# Antibody Fv mutations against a halobacterial blue copper protein

The target was a blue (type 1) copper domain-containing protein from Halobacteria, or possibly one domain of it.

Target sequence: MDRRTVLRLSGVALAGGLAGCGGSESGDTPTATAQGNLVEMTDELVFEPAEITVSVGDTVTWENTGSVPHSVTAYEEKIPDGATYFASGGFDSESAARDAYPNEGSIGGGETYEHTFETAGEFQYFCIPHESQMKGTVVVE

Starting Fv, numbered sequentially along each chain: VH: EVQLVESGGGLVQPGGSLRLSCAASGFTLSDYFIHWVRQSPGKGLEWVARINVRDGKTRYADSVKGRFTISADTSKNTAYLQMNSLRAEDTAIYYCSRQDPSVGDGLDYWGQGTLVTVSS VL: DIQMTQSPILLSASVGDRVTITCRASQDIGNTLAWYQQRTNGSPRLLIYSASKLQSGVPSRFSGSRSGTDFTLTISSLQPEDIADYYCQQNNQGQITFGAGTKVEIK

Structure prediction before any mutation:
């Protein structure tokens, strides 16, 4: 497996740690570093994996590996009390995220979104345009 | 102007075949999902098939699986429904319709439909 | 399969009346619900998508709402041109299910 060095633009500043990277093809940009907490968003309209377990303080990266746009949007009533709300596009509430899509919050092909989880618990989230089948969970321990 | 125009309907005997076409204009097929939806007397709308035009992946209703094939030719900006082993219950007006997968699950444009009649 | 239970089957109302049509999903579908109008001899026309968003070109007297798995289409003041059949639609994992339809007529 080849390295991947591409820094992707997202609505969240790059907060992920750098680690060694096994990777897909990319141009010879700076040496990619592996990320341990990756969720793919696909043209099959799924988060892969649908559930990921991380530690408090870890950053999860969502990458759109297809061409169909997606979003990462937390269910406001299905995250731990006191946890920071998260949505691609940087919204403070579920209703704001839903109202802004697709004008804001869309993650295009090859783009990424990241969130750092500081509160333990279970975080349920979804993709706005594909909510009927595109849901995921981050378990923070 | 976004338009979808169905063609290829007609009268066919049970066990026969037809190929429906859905000619698109005003948009590029490969950015969208294309659906076939049918409507017969006494039944409401019934979804038949979908294609994700970009990657070619398809879905079918159970009632048509194995007999119908949805496809697309992006060079002609046209989707197709190949219907084999036709039955009397396949008699309906067949619509093609478009879904913008970046927006949601709604079918935002529909053709005028083409009638398929399966009768001895 | 997700079942969409649409009611009423037939709705008779006067011009100017507020009209409501209901769909219930058999399981949680979030906001992934669309409403269609079909006039006699016409093709379906998208009215509402994402439960409550008005499609471009649709009169503002149409609105949609959600409470849990219950979805409502409202026509705030029925007009003669609103005589039609109305259908709700969901898209479960790439398989679309429509409600059975509601015929709206002027009494």
């Amino acid at each position: 497996m080849d390295r991947r060095t591409v820094l992707r633009l997202s609505g969240v500043a790059l907060a992920g740690g750098l680690a060694g990277c096994g990777g897909s093809e990319s141009g010879d940009t700076p040496t990619a570093t592996a990320q341990g907490n990756l969720v793919e968003m696909t043209d099959e309209l799924v988060f892969e994996p649908a559930e990921i377990t991380v530690s408090v303080g870890d950053t999860v990266t969502w990458e759109n590996t297809g061409s169909v746009p997606h979003s990462v949007t937390a269910y406001e009533e299905k995250i731990p009390d006191g946890a920071t709300y998260f949505a691609s596009g940087g919204f403070d509430s579920e209703s704001a995220a839903r109202d802004a899509y697709p004008n804001e919050g869309s993650i295009g092909g090859g783009e990424t979104y990241e969130h750092t989880f500081e509160t333990a618990g279970e975080f349920q989230y979804f993709c706005i345009p594909h909510e009927s089948q595109m849901k995921g969970t981050v378990v923070v321990e | 102007e976004v338009q979808l125009v169905e063609s290829g309907g007609g009268l066919v005997q049970p066990g026969g075949s037809l190929r429906l076409s859905c000619a698109a204009s005003g948009f590029t097929l490969s950015d969208y999902f294309i659906h076939w939806v049918r409507q017969s007397p006494g039944k409401g709308l019934e979804w038949v098939a979908r294609i994700n035009v970009r990657d070619g992946k398809t879905r079918y209703a159970d009632s048509v699986k194995g007999r119908f094939t949805i496809s697309a030719d992006t060079s002609k900006n046209t989707a197709y429904l190949q219907m084999n082993s036709l039955r009397a219950e396949d008699t309906a007006i067949y619509y093609c319709s478009r879904q913008d997968p970046s927006v949601g699950d709604g079918l935002d444009y529909w053709g005028q439909g083409t009638l398929v009649t399966v009768s001895s | 399969d997700i079942q969409m239970t649409q009611s009423p089957i037939l709705l008779s109302a006067s011009v100017g009346d507020r009209v409501t049509i209901t769909c219930r999903a058999s399981q949680d579908i979030g906001n992934t619900l669309a409403w269609y109008q079909q006039r006699t001899n016409g093709s379906p026309r998208l009215l509402i998508y994402s439960a409550s968003k008005l499609q471009s070109g649709v009169p503002s007297r149409f609105s949609g709402s959600r409470s849990g798995t219950d979805f409502t289409l409202t026509i705030s003041s029925l007009q003669p041109e609103d005589i039609a059949d109305y259908y709700c639609q969901q898209n479960n994992q790439g398989q679309i299910t429509f409600g059975a339809g509601t015929k709206v007529e002027i009494k």

All structures and binding outcomes here were computed, and none was measured.

## 1. VL D28K

With VL D28K in CDR-L1, predicted binding was weaker, and the starting design remained the parent. D28 had formed a salt bridge with target K135, and the mutant could not be placed reliably. Putting one lysine opposite another probably turned attraction into repulsion.

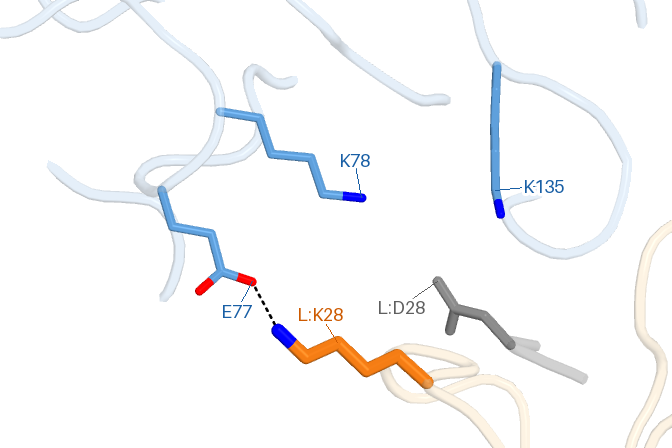
VL D28K near target E77, K78 and K135, with the old side chain gray, the new one orange and target residues blue. Each close-up shows one of several predicted models, with close polar atoms joined by dashes; the discussion ignores those that don't recur across predictions.

## 2. VL N31I

VL N31I, also in CDR-L1, was disfavored by the calculation and discarded. N31 had hydrogen-bonded through its backbone to target E131, whereas the mutant's binding mode was uncertain. Isoleucine keeps the backbone groups, but its branched, nonpolar side chain may fit poorly in these charged surroundings.

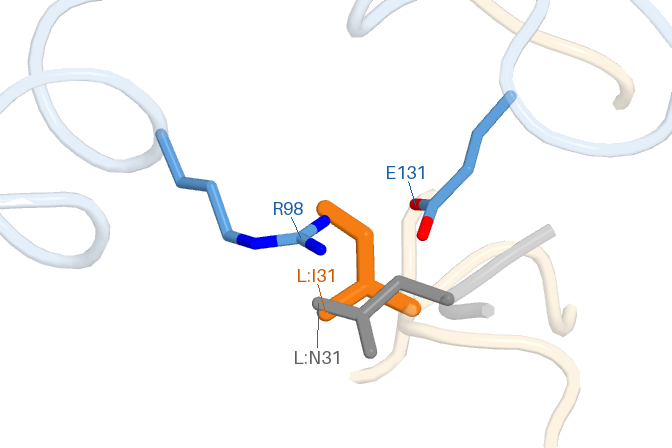
VL N31I with target R98 and E131.

## 3. VL G30K

The neighboring mutation VL G30K ranked worse, leaving the parent unchanged. G30 had only grazed target E131, and no dependable complex emerged with lysine. Although lysine could in principle pair with that glutamate, the loop may need glycine's small size or backbone freedom.

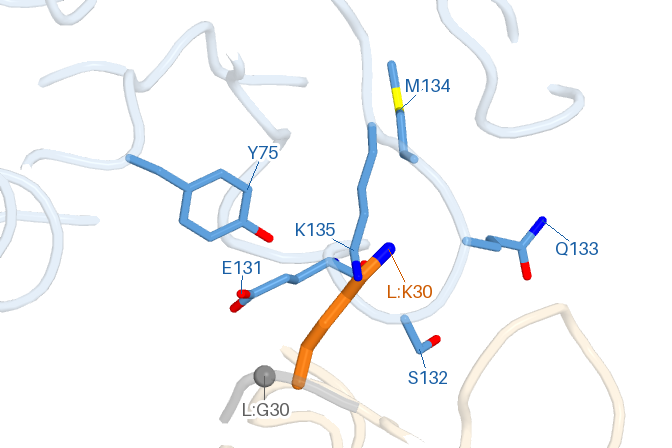
VL G30K laid onto the parent's pose, near target E131, S132, Q133 and K135.

## 4. VL N92D

VL N92D in CDR-L3 was predicted to improve binding greatly and became the parent. N92 had lightly touched target S132 and Q133. D92 made no persistent contact, and the backbone hydrogen bond from VL N91 to target S132 disappeared. These contacts do not explain the gain, although the added negative charge may have acted at longer range.

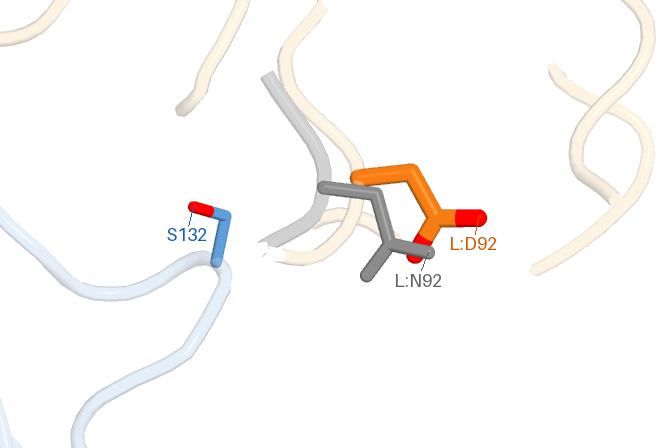
VL N92D beside target S132.

## 5. VH G104Q

In CDR-H3, VH G104Q ranked far worse and was dropped. G104 had been in marginal contact with target P129, and the glutamine variant had no trustworthy placement. A larger residue may crowd this target loop or prevent CDR-H3 from adopting a conformation that glycine allows.

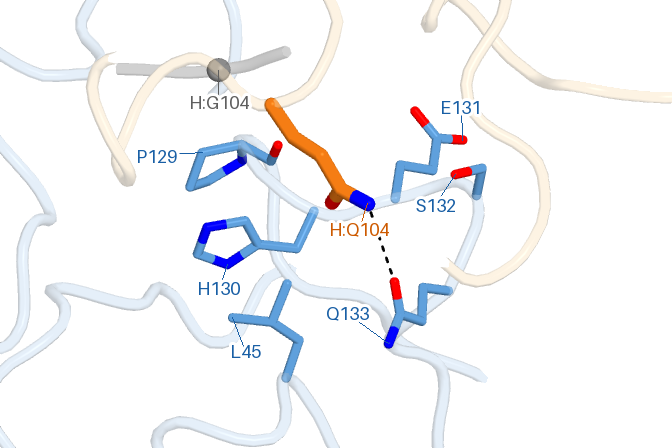
VH G104Q near target L45 and the loop from P129 to Q133.

## 6. VH K57Y

Predicted binding was stronger with VH K57Y in CDR-H2, which was carried forward. K57 had packed against target E44 and formed a salt bridge with it, while Y57 lay against both D43 and E44. VH N52 gained a hydrogen bond to the target D43 backbone, VH D55 came to rest against D43, and VL Q93 formed a main-chain hydrogen bond with target S132. VH R54 lost its packing against target S67. The closer fit around the acidic loop may have outweighed the lost salt bridge.

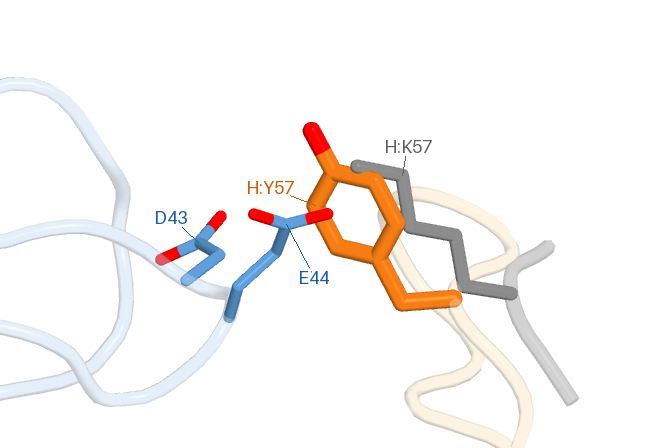
VH K57Y with target D43 and E44.

## 7. VL N91L

VL N91L in CDR-L3 was computed to be unfavorable and was not kept. In the parent, N91 both packed against target S132 and hydrogen-bonded to it, but L91 offered only a backbone hydrogen bond. A bulky, nonpolar side chain was probably a poor partner for the small, polar serine.

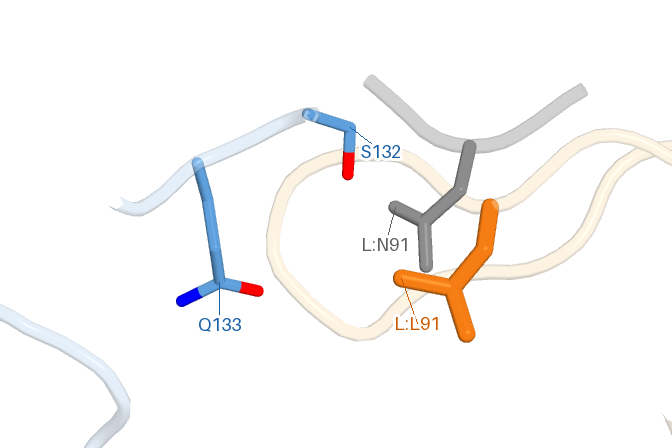
VL N91L with target S132 and Q133.

## 8. VL K53Q

Predicted binding was much weaker after VL K53Q in CDR-L2, so lysine stayed. K53 had donated hydrogen bonds to the target backbone at R98, in a helix, and at nearby Y101. Q53 held no lasting contact. Being shorter and neutral, glutamine probably could not replace an ammonium group among these carbonyls.

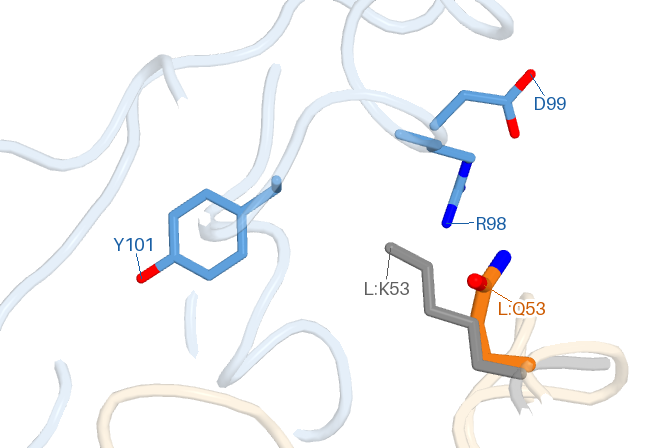
VL K53Q with target R98, D99 and Y101.

## 9. VL D92Y

The calculation strongly disfavored VL D92Y, and aspartate was retained. D92 had only brushed target S132 in the parent, yet the tyrosine variant could not be positioned with confidence. Lost charge, added bulk or both may have been responsible.

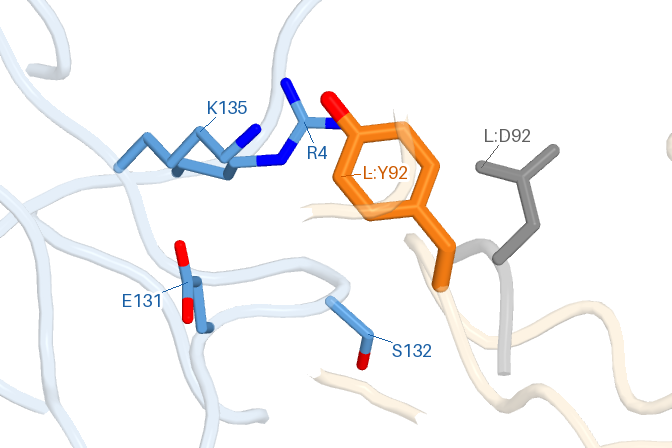
VL D92Y laid onto the parent's pose, near target R4, E131, S132 and K135.

## 10. VH Y57F

VH Y57F left predicted binding about the same, and the parent kept tyrosine. F57 did not maintain the packing of Y57 against target D43 and E44, and VH N52 lost its hydrogen bond to the D43 backbone. Neither those contacts nor the hydroxyl therefore seemed essential. The gain in round 6 may instead have reflected aromatic character or the removal of lysine.

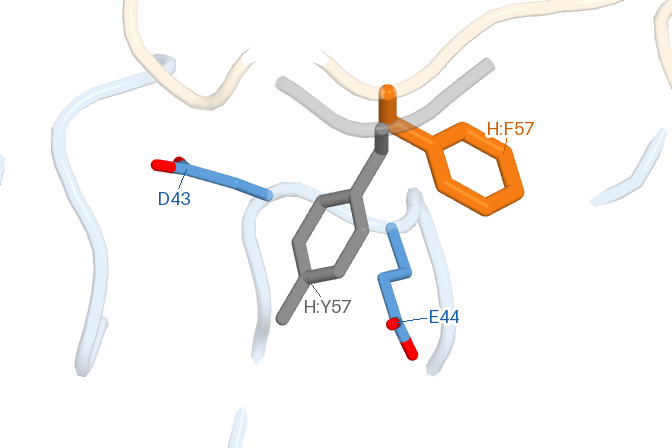
VH Y57F with target D43 and E44.

## 11. VH F33N

VH F33N in CDR-H1 was predicted to impair binding severely and was rejected. F33 had packed against target L45, on a strand, and V68, in a loop. N33 engaged neither consistently, although VL N91 gained a backbone hydrogen bond to target S132. The small polar amide probably left this hydrophobic patch uncovered.

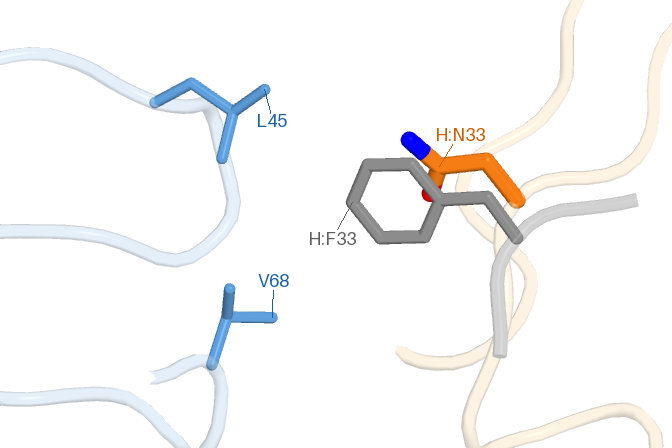
VH F33N with target L45 and V68.

## 12. VL N91T

VL N91T ranked about level with the parent and was not adopted. T91 preserved the packing of N91 against target S132 but not the hydrogen bond. Taken with the leucine result, this suggested that a compact polar residue fitting against the serine mattered more than the bond itself.

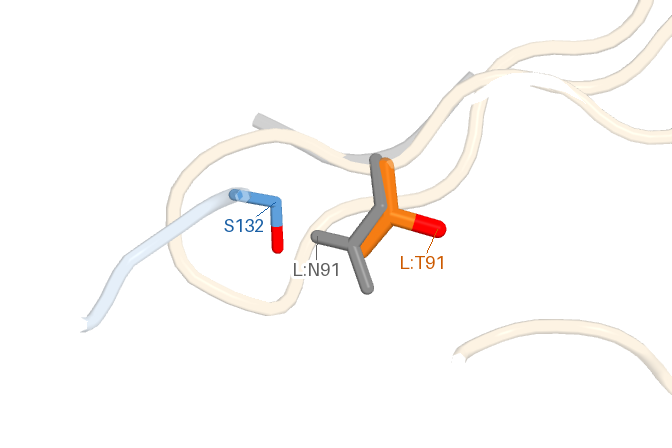
VL N91T beside target S132.

## 13. VL K53R

VL K53R ranked far worse, and lysine was again retained. Like K53, R53 hydrogen-bonded to the target backbone at R98 and Y101, and it also reached that of D99. The contacts thus do not account for the loss. Positive charge alone was apparently insufficient, perhaps because the broad guanidinium group fitted less well than lysine's compact tip.

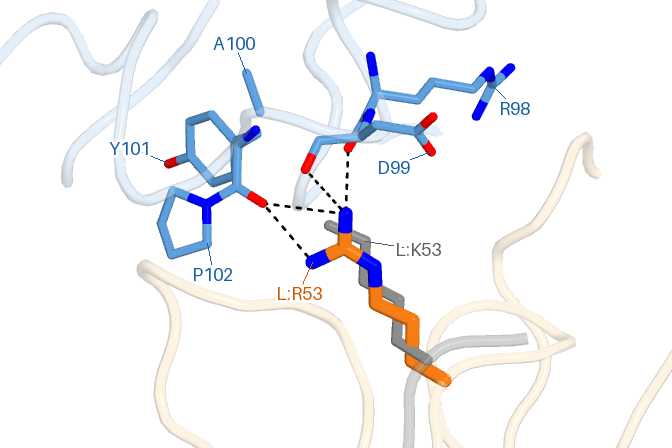
VL K53R with target R98, D99, A100, Y101 and P102.

## 14. VH D105E

VH D105E in CDR-H3 was favored by the calculation and joined the parent. D105 had made only glancing contact with target P129 and S132. E105 packed against H130 and S132 and hydrogen-bonded to both the backbone and side chain of S132. The extra methylene probably brought the same charge within better reach of this loop.

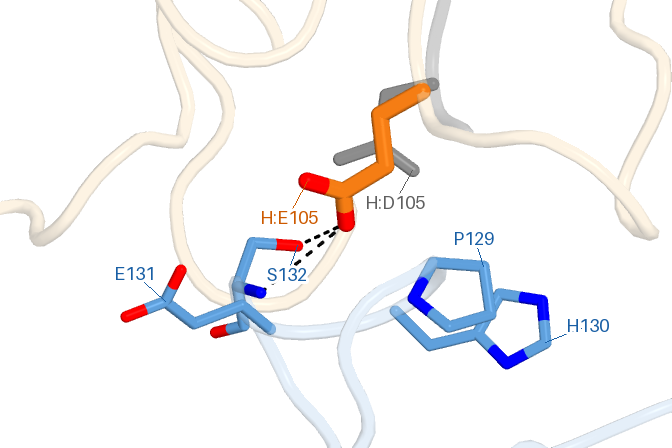
VH D105E with target P129, H130, E131 and S132.

## 15. VH V103D

With VH V103D in CDR-H3, predicted binding was weaker, and the parent stood. V103 had sat loosely beside target Y101, P102 and P129. D103 packed against P102, while VH D55 lost its packing against target D43. Shielding a carboxylate from water beside these largely nonpolar rings may have cost more than the contact returned.

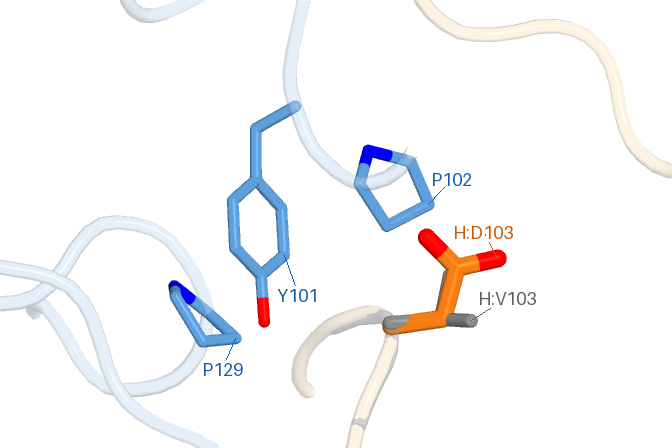
VH V103D with target Y101, P102 and P129.

## Final design and target preferences

The best design combined VL N92D, VH K57Y and VH D105E. It ranked far better than the start, and its interface was predicted with confidence.

Final Fv: VH: EVQLVESGGGLVQPGGSLRLSCAASGFTLSDYFIHWVRQSPGKGLEWVARINVRDGYTRYADSVKGRFTISADTSKNTAYLQMNSLRAEDTAIYYCSRQDPSVGEGLDYWGQGTLVTVSS VL: DIQMTQSPILLSASVGDRVTITCRASQDIGNTLAWYQQRTNGSPRLLIYSASKLQSGVPSRFSGSRSGTDFTLTISSLQPEDIADYYCQQNDQGQITFGAGTKVEIK

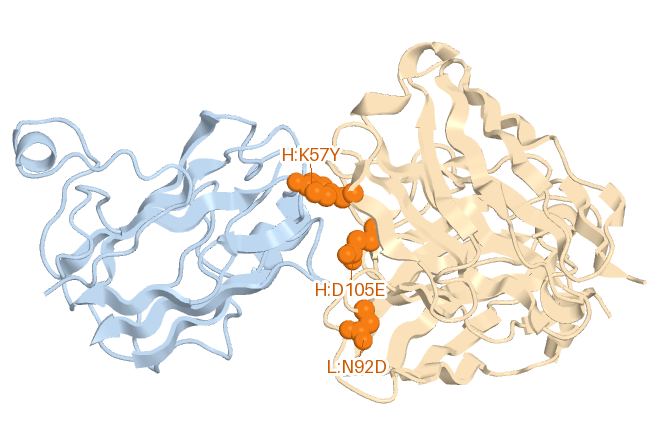
The whole final complex, with the target pale blue, the binder pale orange and side chains that differ from the start as orange spheres.

The predictions favored close, largely polar contact with the target loop from H130 to Q133. Glutamate at VH 105 reached S132 better than aspartate, and a compact polar residue, asparagine or threonine, suited VL 91. Aspartate was preferred at VL 92, for reasons its contacts did not reveal. Untested VH P101 and S102 and VL T32 and Q93 also lined the interface.

Elsewhere, the calculations favored phenylalanine at VH 33 against target L45, either aromatic residue tried at VH 57 near target D43 and E44, and lysine specifically at VL 53 against the target backbone from R98 to Y101. They disfavored enlarging the glycines at VL 30 and VH 104, reversing the charge at VL 28, adding an acid at VH 103, and placing bulky hydrophobic residues at VL 31, 91 or 92.